Side-chain preferences of a nanobody designed against a HigA2-like protein

A surface that mixes charged and nonpolar side chains with exposed backbone poses a difficult chemical problem, because a binder must cover the nonpolar parts without depriving the polar groups of hydrogen-bonding partners. The site studied here, built from helices and loops, was of this kind. It belonged to a HigA2-like helix-turn-helix domain-containing protein from unclassified Elusimicrobiota.

The target sequence was: MMFSPEEAQTIRNRRVKSPRPPRIQQDLLEARQLKDRLEKTPGLTKTALAAELGISRFELILRLNLLRLAPEIQAEIAAMPPSVSVRCQISKRALRNIAVISDSARQKIEFNRLLGSEG

The starting binder was a 124-residue nanobody: QVQLVESVGGLVQPGDSLRLSCAASGPTFDNYNFAWFRQVPGKEREFVSHIRVMGLSGYADSVEGRFTISRDSAKRTVYLQMNTLAPEDTAAYYCAAVLRRYIRLRRPEVYDSWGQGTLVTVSS

Structure prediction before any mutation:
Amino acid sequence: MMFSPEEAQTIRNRRVKSPRPPRIQQDLLEARQLKDRLEKTPGLTKTALAAELGISRFELILRLNLLRLAPEIQAEIAAMPPSVSVRCQISKRALRNIAVISDSARQKIEFNRLLGSEG
Amino acid sequence: QVQLVESVGGLVQPGDSLRLSCAASGPTFDNYNFAWFRQVPGKEREFVSHIRVMGLSGYADSVEGRFTISRDSAKRTVYLQMNTLAPEDTAAYYCAAVLRRYIRLRRPEVYDSWGQGTLVTVSS
């Protein structure tokens, strides 16, 4: 199949990248939806929900742990603008490690350090 | 571009409190991260505190627990409440602002706008 020069240029122009929200913003939304599902579905266990999702129970717990982030941290994540740069991506693993810190003041210190890492 | 004007500082005694304000004029106050830095003559500008767009704050170890940063969108003003002041807190204090969101706010070179500075002296 042959394309005219005009058609080839049109195809190339359609591949311009668009800004996307940070992945961690979607991870937080997902965590909220999963917790809501567990609370509103009588008898649903984490084991059963994990099986439904095709993930381990351990992975489900890691996703839910994002909800342990202090409200101020969750607000900053929710307000993050879309970006085309992968260098603006915040590590999911690092955020999960912060989320399990019991002291919210320490969480905020570590989160501020994480935002300064460029990578 | 935001313009920043710090309040008048002062001369205080050890243990006293002082509140600095930084009036921000220009568009888009709610989109800026703000910070306070301080400088003693002959030394590098030292990070004191920052506050992100949604209110998440951070502090230098030397001021943690004594200083509190806040922002008031209605008044377009950033504050630094300084409690339990010591002679080591004597410095020129500067307010700073930046639009970028995914950066470390402790380094002075990331900031786009600066106030003129205000002197705080804690007697020894």

Residues were numbered sequentially along each chain, without an antibody numbering scheme. Every structure and every effect on binding was computed, and none was measured. All mutations were made in the binder, and each mutant was compared with the parent sequence, meaning the best design up to that point.

The first mutant, Leu56Ser/Tyr102Met, had lower predicted affinity than the parent sequence. In the parent, Leu56 of the binder's CDR2 loop lay against target Glu76, Lys108, Phe111 and Asn112, with its backbone hydrogen-bonded to Glu76. Tyr102 of CDR3 rested on target Met80, Pro81 and Cys88 and bonded to the Pro81 backbone. The mutant could not be placed reliably on the target, so a cost from losing nonpolar surface or the tyrosine hydroxyl could only be inferred.

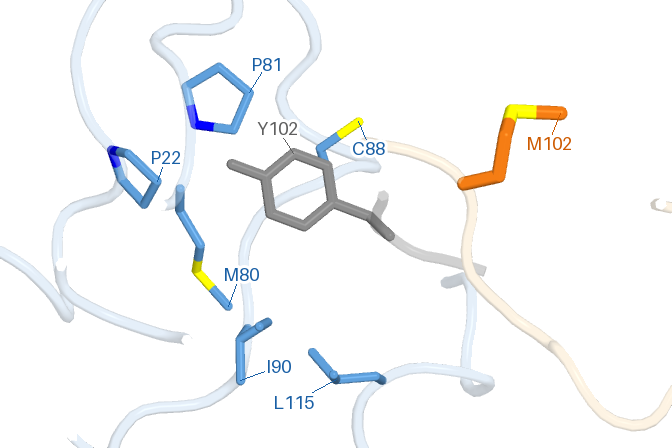
Tyr102Met overlaid on the parent pose, with the old side chain in gray, the new one in orange and target residues, including Met80, Pro81 and Cys88, in blue. Throughout, dashed lines are the polar contacts of just the one model drawn; the description keeps to bonds found in a majority of the models.

Introducing Leu56Gly/Ile103Val decreased the predicted affinity. Binder Ile103 had formed a main-chain hydrogen bond with target Leu115, which valine could in principle retain, whereas glycine removed the leucine side chain altogether. Position 56 was thus the likelier cause, although no dependable model of the complex emerged.

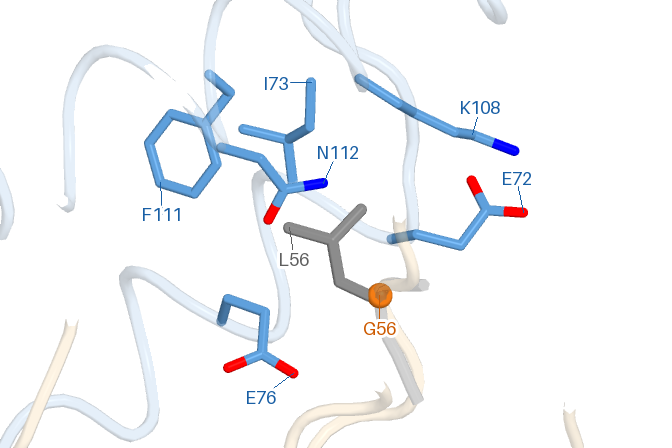
Leu56Gly overlaid on the parent pose, near target Glu76, Lys108, Phe111 and Asn112.

With Val53Ile/Leu56Trp, the modelled hold on the target was looser. Binder Val53 had only grazed target Glu76, while Leu56 sat between that residue and target Phe111. The mutant's binding mode was uncertain, but an indole may have been too bulky for the space that leucine occupied.

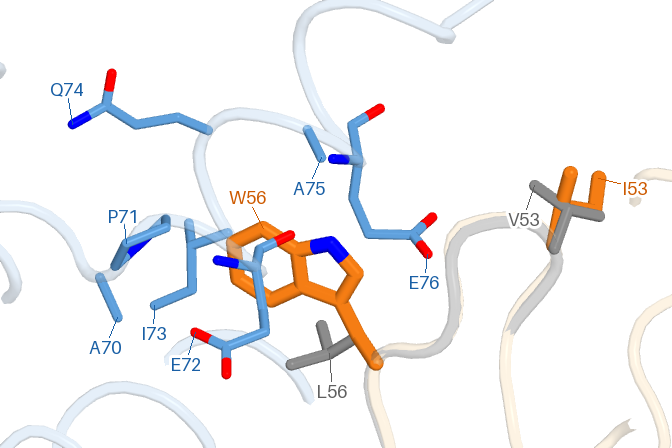
Val53Ile/Leu56Trp superimposed on the parent pose, beside target Ala70 to Glu76.

For His50Gln/Leu56Lys, predicted affinity was lowered relative to the parent sequence. Binder His50 had made only marginal contact with target Asn112, and the new contacts could not be established. Lysine at position 56 would have brought a positive charge near target Lys108 and Phe111, a plausible penalty.

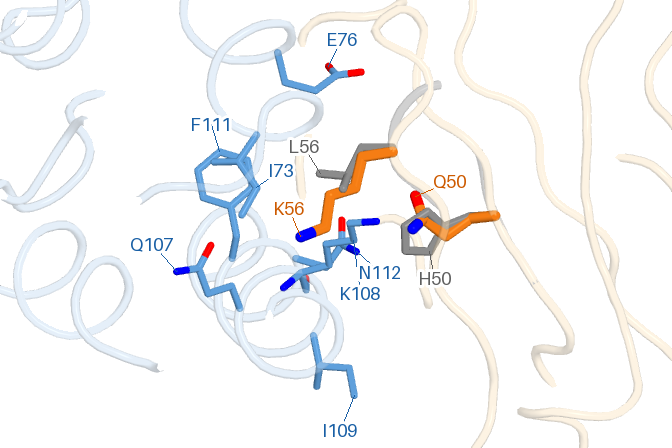
His50Gln/Leu56Lys overlaid on the parent pose, with target Glu76, Lys108, Phe111 and Asn112.

Introducing Tyr102Phe/Arg104Glu left the predicted affinity essentially unchanged, and the parent sequence was retained. Binder Phe102 still lay on target Met80 and Cys88 but lost both the packing and the hydrogen bond to Pro81. Binder Glu104 touched target Gly116 as arginine had. Unless the mutations offset each other, neither the hydroxyl nor the positive charge contributed much in this pose.

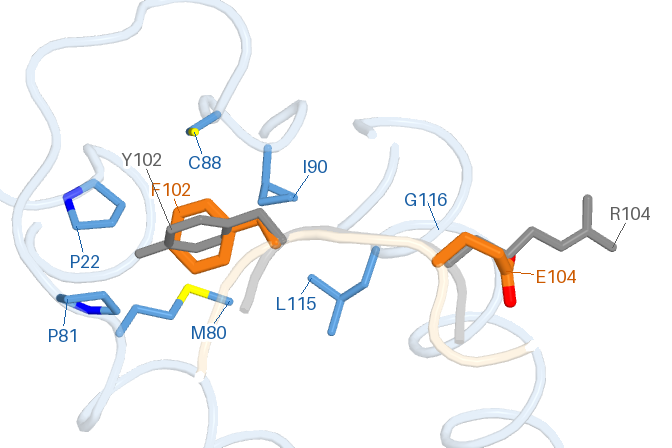
Tyr102Phe/Arg104Glu with target Met80, Pro81, Cys88 and Gly116.

The computed effect of Leu56Glu/Tyr102Trp was a looser hold. No credible pose was obtained to separate the two mutations. A carboxylate replacing leucine beside target Glu76 might have been repelled, and the larger ring at position 102 would have needed accommodating near target Met80 and Pro81.

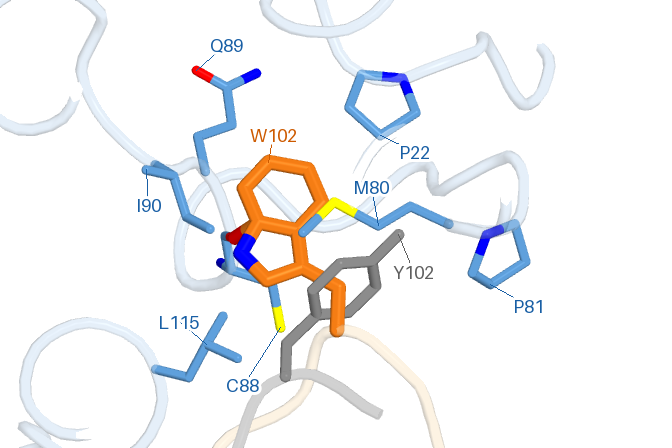
Tyr102Trp with target Met80, Pro81, Cys88, Gln89 and Ile90.

Relative to the parent sequence, Met54Phe/Arg104Gly lowered the expected affinity. Binder Met54 had lain along target Ala75, Glu76 and Ala79, with a backbone hydrogen bond to Glu76, and Arg104 had touched target Gly116. The mutant's position was unresolved. A rigid ring may have fitted poorly against the helix, or glycine may have made CDR3 too mobile in this background.

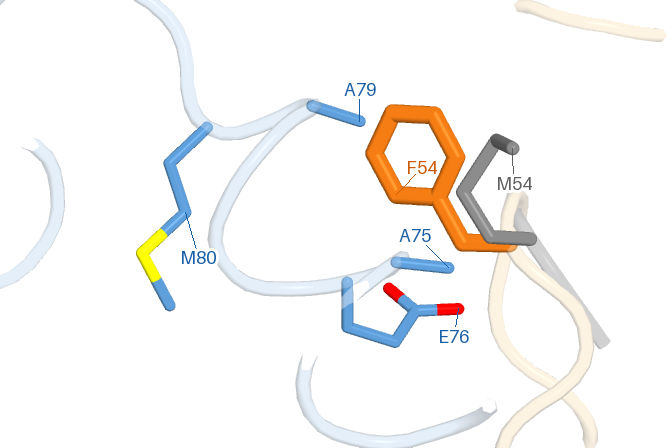
Met54Phe superimposed on the parent pose, against target Ala75, Glu76, Ala79 and Met80.

Introducing Met54Tyr/Arg104Gly decreased the predicted affinity as well, again without a trustworthy complex. The result was consistent with limited room beside target Ala75 and Ala79. Both aromatic mutants carried Arg104Gly, however, so neither isolated position 54.

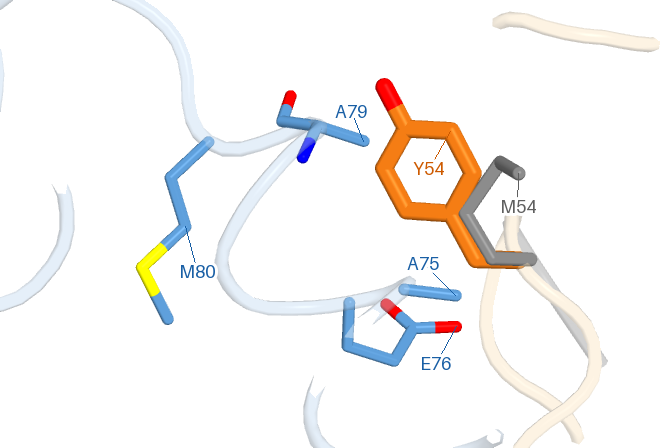
Met54Tyr superimposed on the parent pose, against target Ala75, Glu76, Ala79 and Met80.

With Arg52Lys/Leu56Ile, the binder's predicted grip weakened. Its Arg52 had packed against target Glu76 and Leu115 and hydrogen-bonded to Asn112. The mutations preserved charge and hydrophobicity, which suggested a sensitivity to side-chain shape, although the mutant's contacts remained undefined.

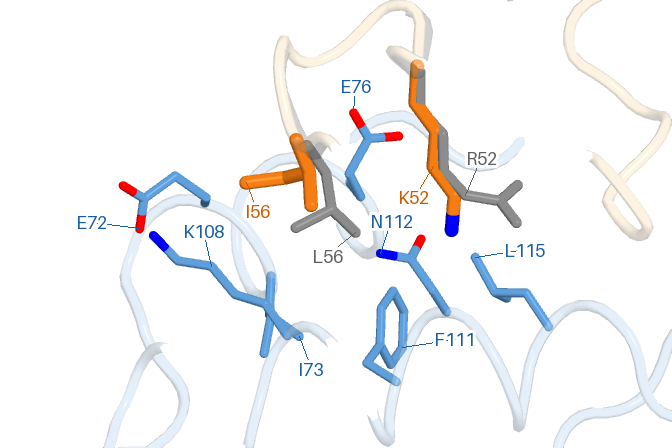
Arg52Lys/Leu56Ile overlaid on the parent pose, with target Glu76, Phe111, Asn112 and Leu115.

The Arg52Lys/Leu56Arg mutant had lower computed affinity than the parent sequence and no well-defined binding mode. Arginine at position 56 might have paired with target Glu76, but any such attraction apparently failed to make up for replacing the original leucine and arginine.

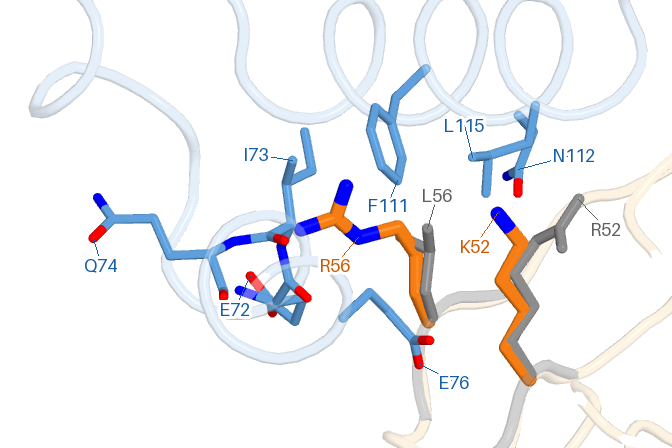
Arg52Lys/Leu56Arg overlaid on the parent pose, with target Glu72, Glu76, Phe111 and Leu115.

Introducing Val53Phe/Ile103Leu reduced the predicted affinity. The parent's contacts offered little explanation, since binder Val53 scarcely reached target Glu76 and Ile103 engaged target Leu115 through the main chain. The mutant could not be positioned with confidence.

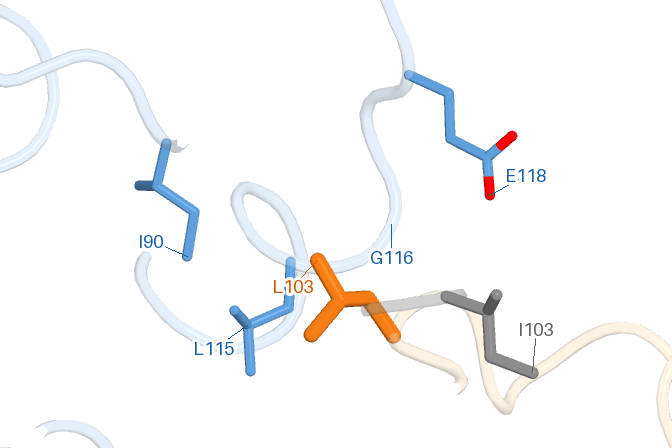
Ile103Leu superimposed on the parent pose, near target Ile90, Leu115, Gly116 and Glu118.

The modelled effect of His50Gln/Ser57His was a looser hold. Both original residues adjoined target Asn112, the histidine brushing it and the serine bonding to it through the binder backbone. A ring at position 57 may have crowded this spot, but no reliable structure was available to confirm it.

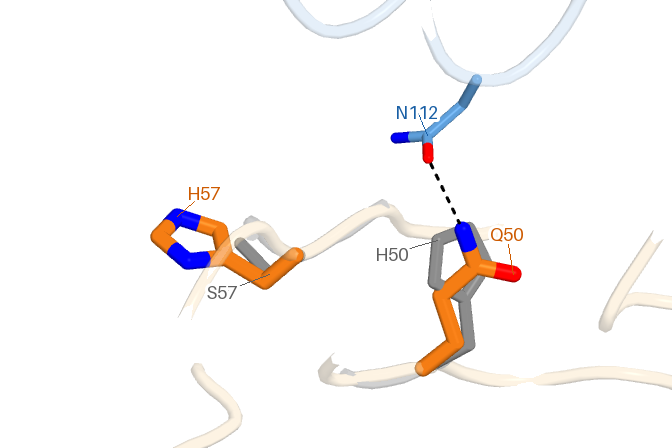
His50Gln/Ser57His beside target Asn112.

For Met54Ala/Ile103Arg, predicted affinity was raised greatly, and this mutant became the parent sequence. Binder Ala54 gave up target Ala79 but kept the packing on Ala75 and Glu76 and the backbone bond to Glu76. Where isoleucine had offered a main-chain bond to target Leu115, Arg103 lay against Cys88 and Leu115 and hydrogen-bonded to the Cys88 backbone.

Elsewhere, binder Leu56 gained contact with target Glu72, binder Gly55 and Leu56 lost their backbone bonds to target Glu76, and binder Tyr102 left target Met80. A methyl group may have sufficed against the helix, while arginine supplied the reach to satisfy a loop carbonyl. The gain could not be assigned to either mutation alone.

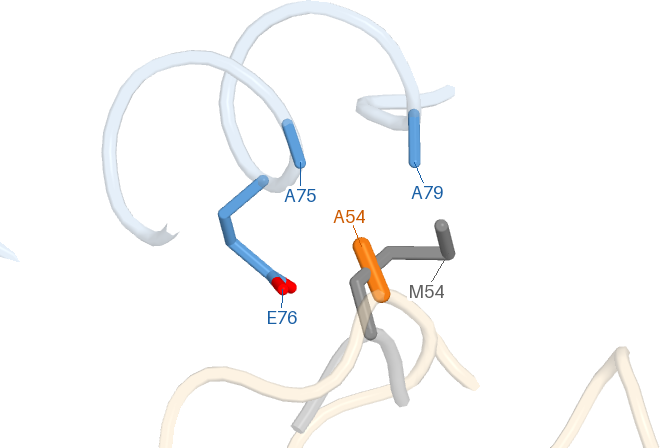
Met54Ala against target Ala75, Glu76 and Ala79.

Introducing Leu56Tyr/Arg100Trp into the new parent decreased the predicted affinity, and the binder adopted a different pose. Its Leu56 had contacted target Glu72, Glu76, Lys108 and Phe111, of which Tyr56 retained only Glu72. Binder Trp100 settled on target Met80 and Pro81, where arginine had merely skimmed Ala79 and Pro81, but this new packing seemingly did not repay the loss in CDR2.

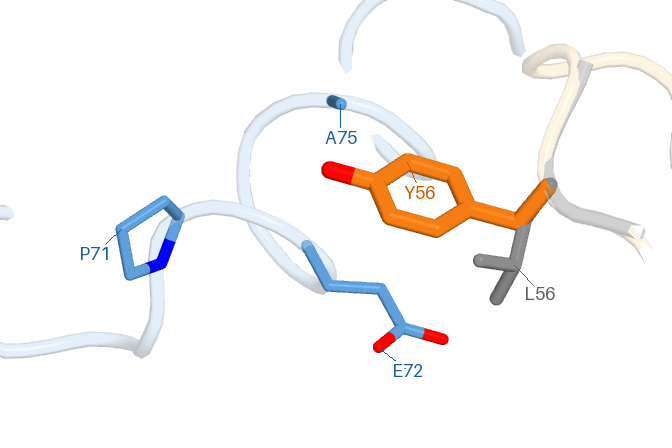
Leu56Tyr with the parent binder overlaid on the new pose, near target Pro71, Glu72 and Ala75.

With Leu56Phe/Arg103Thr, the computed hold was far looser, and no convincing complex was found. Threonine was probably too short to reproduce the arginine's bond to the backbone of target Cys88, and phenylalanine may have fitted poorly where leucine had met target Glu76, Lys108 and Phe111.

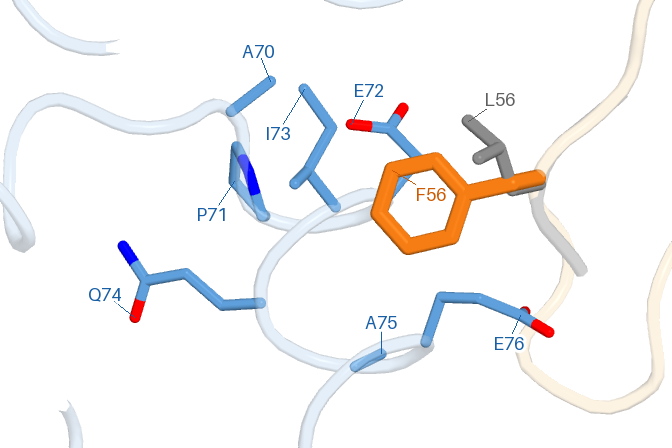
Leu56Phe superimposed on the parent pose, beside target Ala70 to Glu76.

Relative to the parent sequence, Arg52Leu/Tyr102Trp raised the predicted affinity by a large margin, and both mutations were carried forward. Binder Leu52 preserved the packing on target Glu76 and Leu115 without the arginine's bond to Asn112. Binder Tyr102 had by then no persistent contact, whereas Trp102 lay against target Met80, Gln89 and Ile90 and bonded to Gln89 through its own backbone.

The pose shifted, bringing binder Asn31 onto target Pro81 and forming hydrogen bonds from binder His50 to target Asn112 and from the binder Val53 backbone to target Glu76. Binder Leu56 lost target Lys108, and binder Arg103 released target Cys88. The broad indole plausibly covered the nonpolar loop surface better. Tyr102Trp had earlier fared poorly alongside Leu56Glu, so that loss may have reflected its partner mutation or the earlier background.

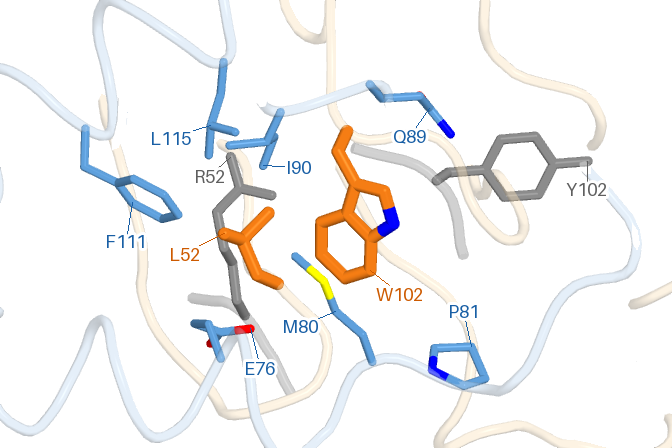
Arg52Leu/Tyr102Trp with target Glu76, Met80, Gln89, Ile90 and Leu115.

Introducing Gly58Ala/Arg104Gly increased the predicted affinity, and the mutant replaced the parent sequence. Binder Ala58 rested on target Asn112, which glycine had hardly reached. Binder Gly104 lost the arginine's packing on target Glu118 but kept the main-chain bonds with Leu115 and Ser117. Binder Arg103 gained a bond to the backbone of target Ser117, binder Leu56 exchanged target Glu72 and Ile73 for Lys108, and binder His50 lost its bond to target Asn112.

The added methyl may have filled a small gap, and glycine may have helped CDR3 follow the target's C-terminal segment. Arg104Gly had also appeared in the unfavorable mutants with aromatic residues at position 54, so a benefit of its own was not established.

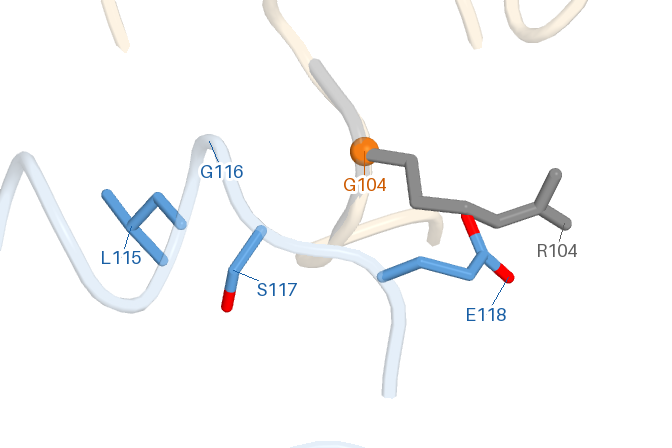
Arg104Gly alongside target Leu115, Gly116, Ser117 and Glu118.

The predicted effect of Leu52Tyr/Trp102Phe was a much looser hold. Binder Tyr52 kept the packing on target Glu76 and Leu115 and added a bond to Asn112. Binder Phe102 touched target Pro22, Met80, Pro81, Cys88 and Ile90 but no longer engaged Gln89. Although binder Arg103 gained contact with target Leu115, binder Asn31 left target Pro81, and binder Val53 and Arg100 lost their bonds to target Glu76 and Pro82, respectively. The new local contacts appeared to be worth less than the wider network they disturbed.

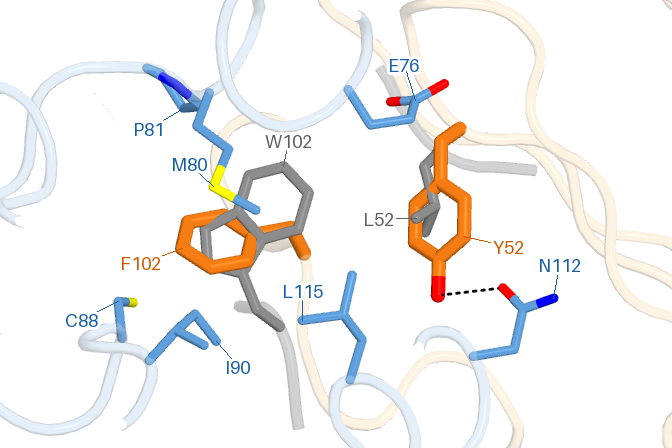
Leu52Tyr/Trp102Phe with target Glu76, Met80, Ile90, Asn112 and Leu115.

The best design overall therefore carried Arg52Leu/Met54Ala/Gly58Ala/Tyr102Trp/Ile103Arg/Arg104Gly. Its interface was modelled with confidence, and it was predicted to bind far better than the starting nanobody.

Its sequence was: QVQLVESVGGLVQPGDSLRLSCAASGPTFDNYNFAWFRQVPGKEREFVSHILVAGLSAYADSVEGRFTISRDSAKRTVYLQMNTLAPEDTAAYYCAAVLRRWRGLRRPEVYDSWGQGTLVTVSS

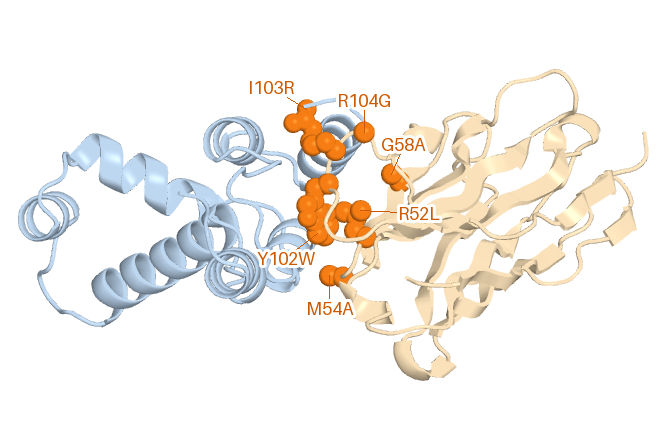
The whole final complex, with the target in pale blue, the binder in pale orange and the side chains that differ from the start as orange spheres.

Against the target helices, the predictions favored a compact, largely nonpolar CDR2, with the backbone of binder residues 53 to 56 hydrogen-bonded to target Glu76. The preferred side chains were leucine at position 52 against target Glu76 and Leu115, alanine at 54 against target Ala75 and Glu76, leucine at 56 against target Glu76, Lys108 and Phe111, and alanine at 58 against target Asn112.

Against the target loops, they favored a large aromatic residue, tryptophan, at binder position 102 over target Met80, Gln89 and Ile90. Position 103 suited a long hydrogen-bond donor, arginine, which in the final model reached the backbone of target Gln89, Leu114, Ser117 and Glu118. Position 104 made its main-chain bonds without needing a side chain, while binder Leu105 lay on target Leu115 and binder Arg101 and Arg107 formed salt bridges with target Glu118.

The predictions argued most consistently against replacing binder Leu56, whether with a smaller, charged, aromatic or isomeric residue. They also disfavored mutants with aromatic rings at positions 52 to 54 or with threonine in place of Arg103. Because the mutations were always made in pairs, these preferences were better supported as a combination than as independent rules.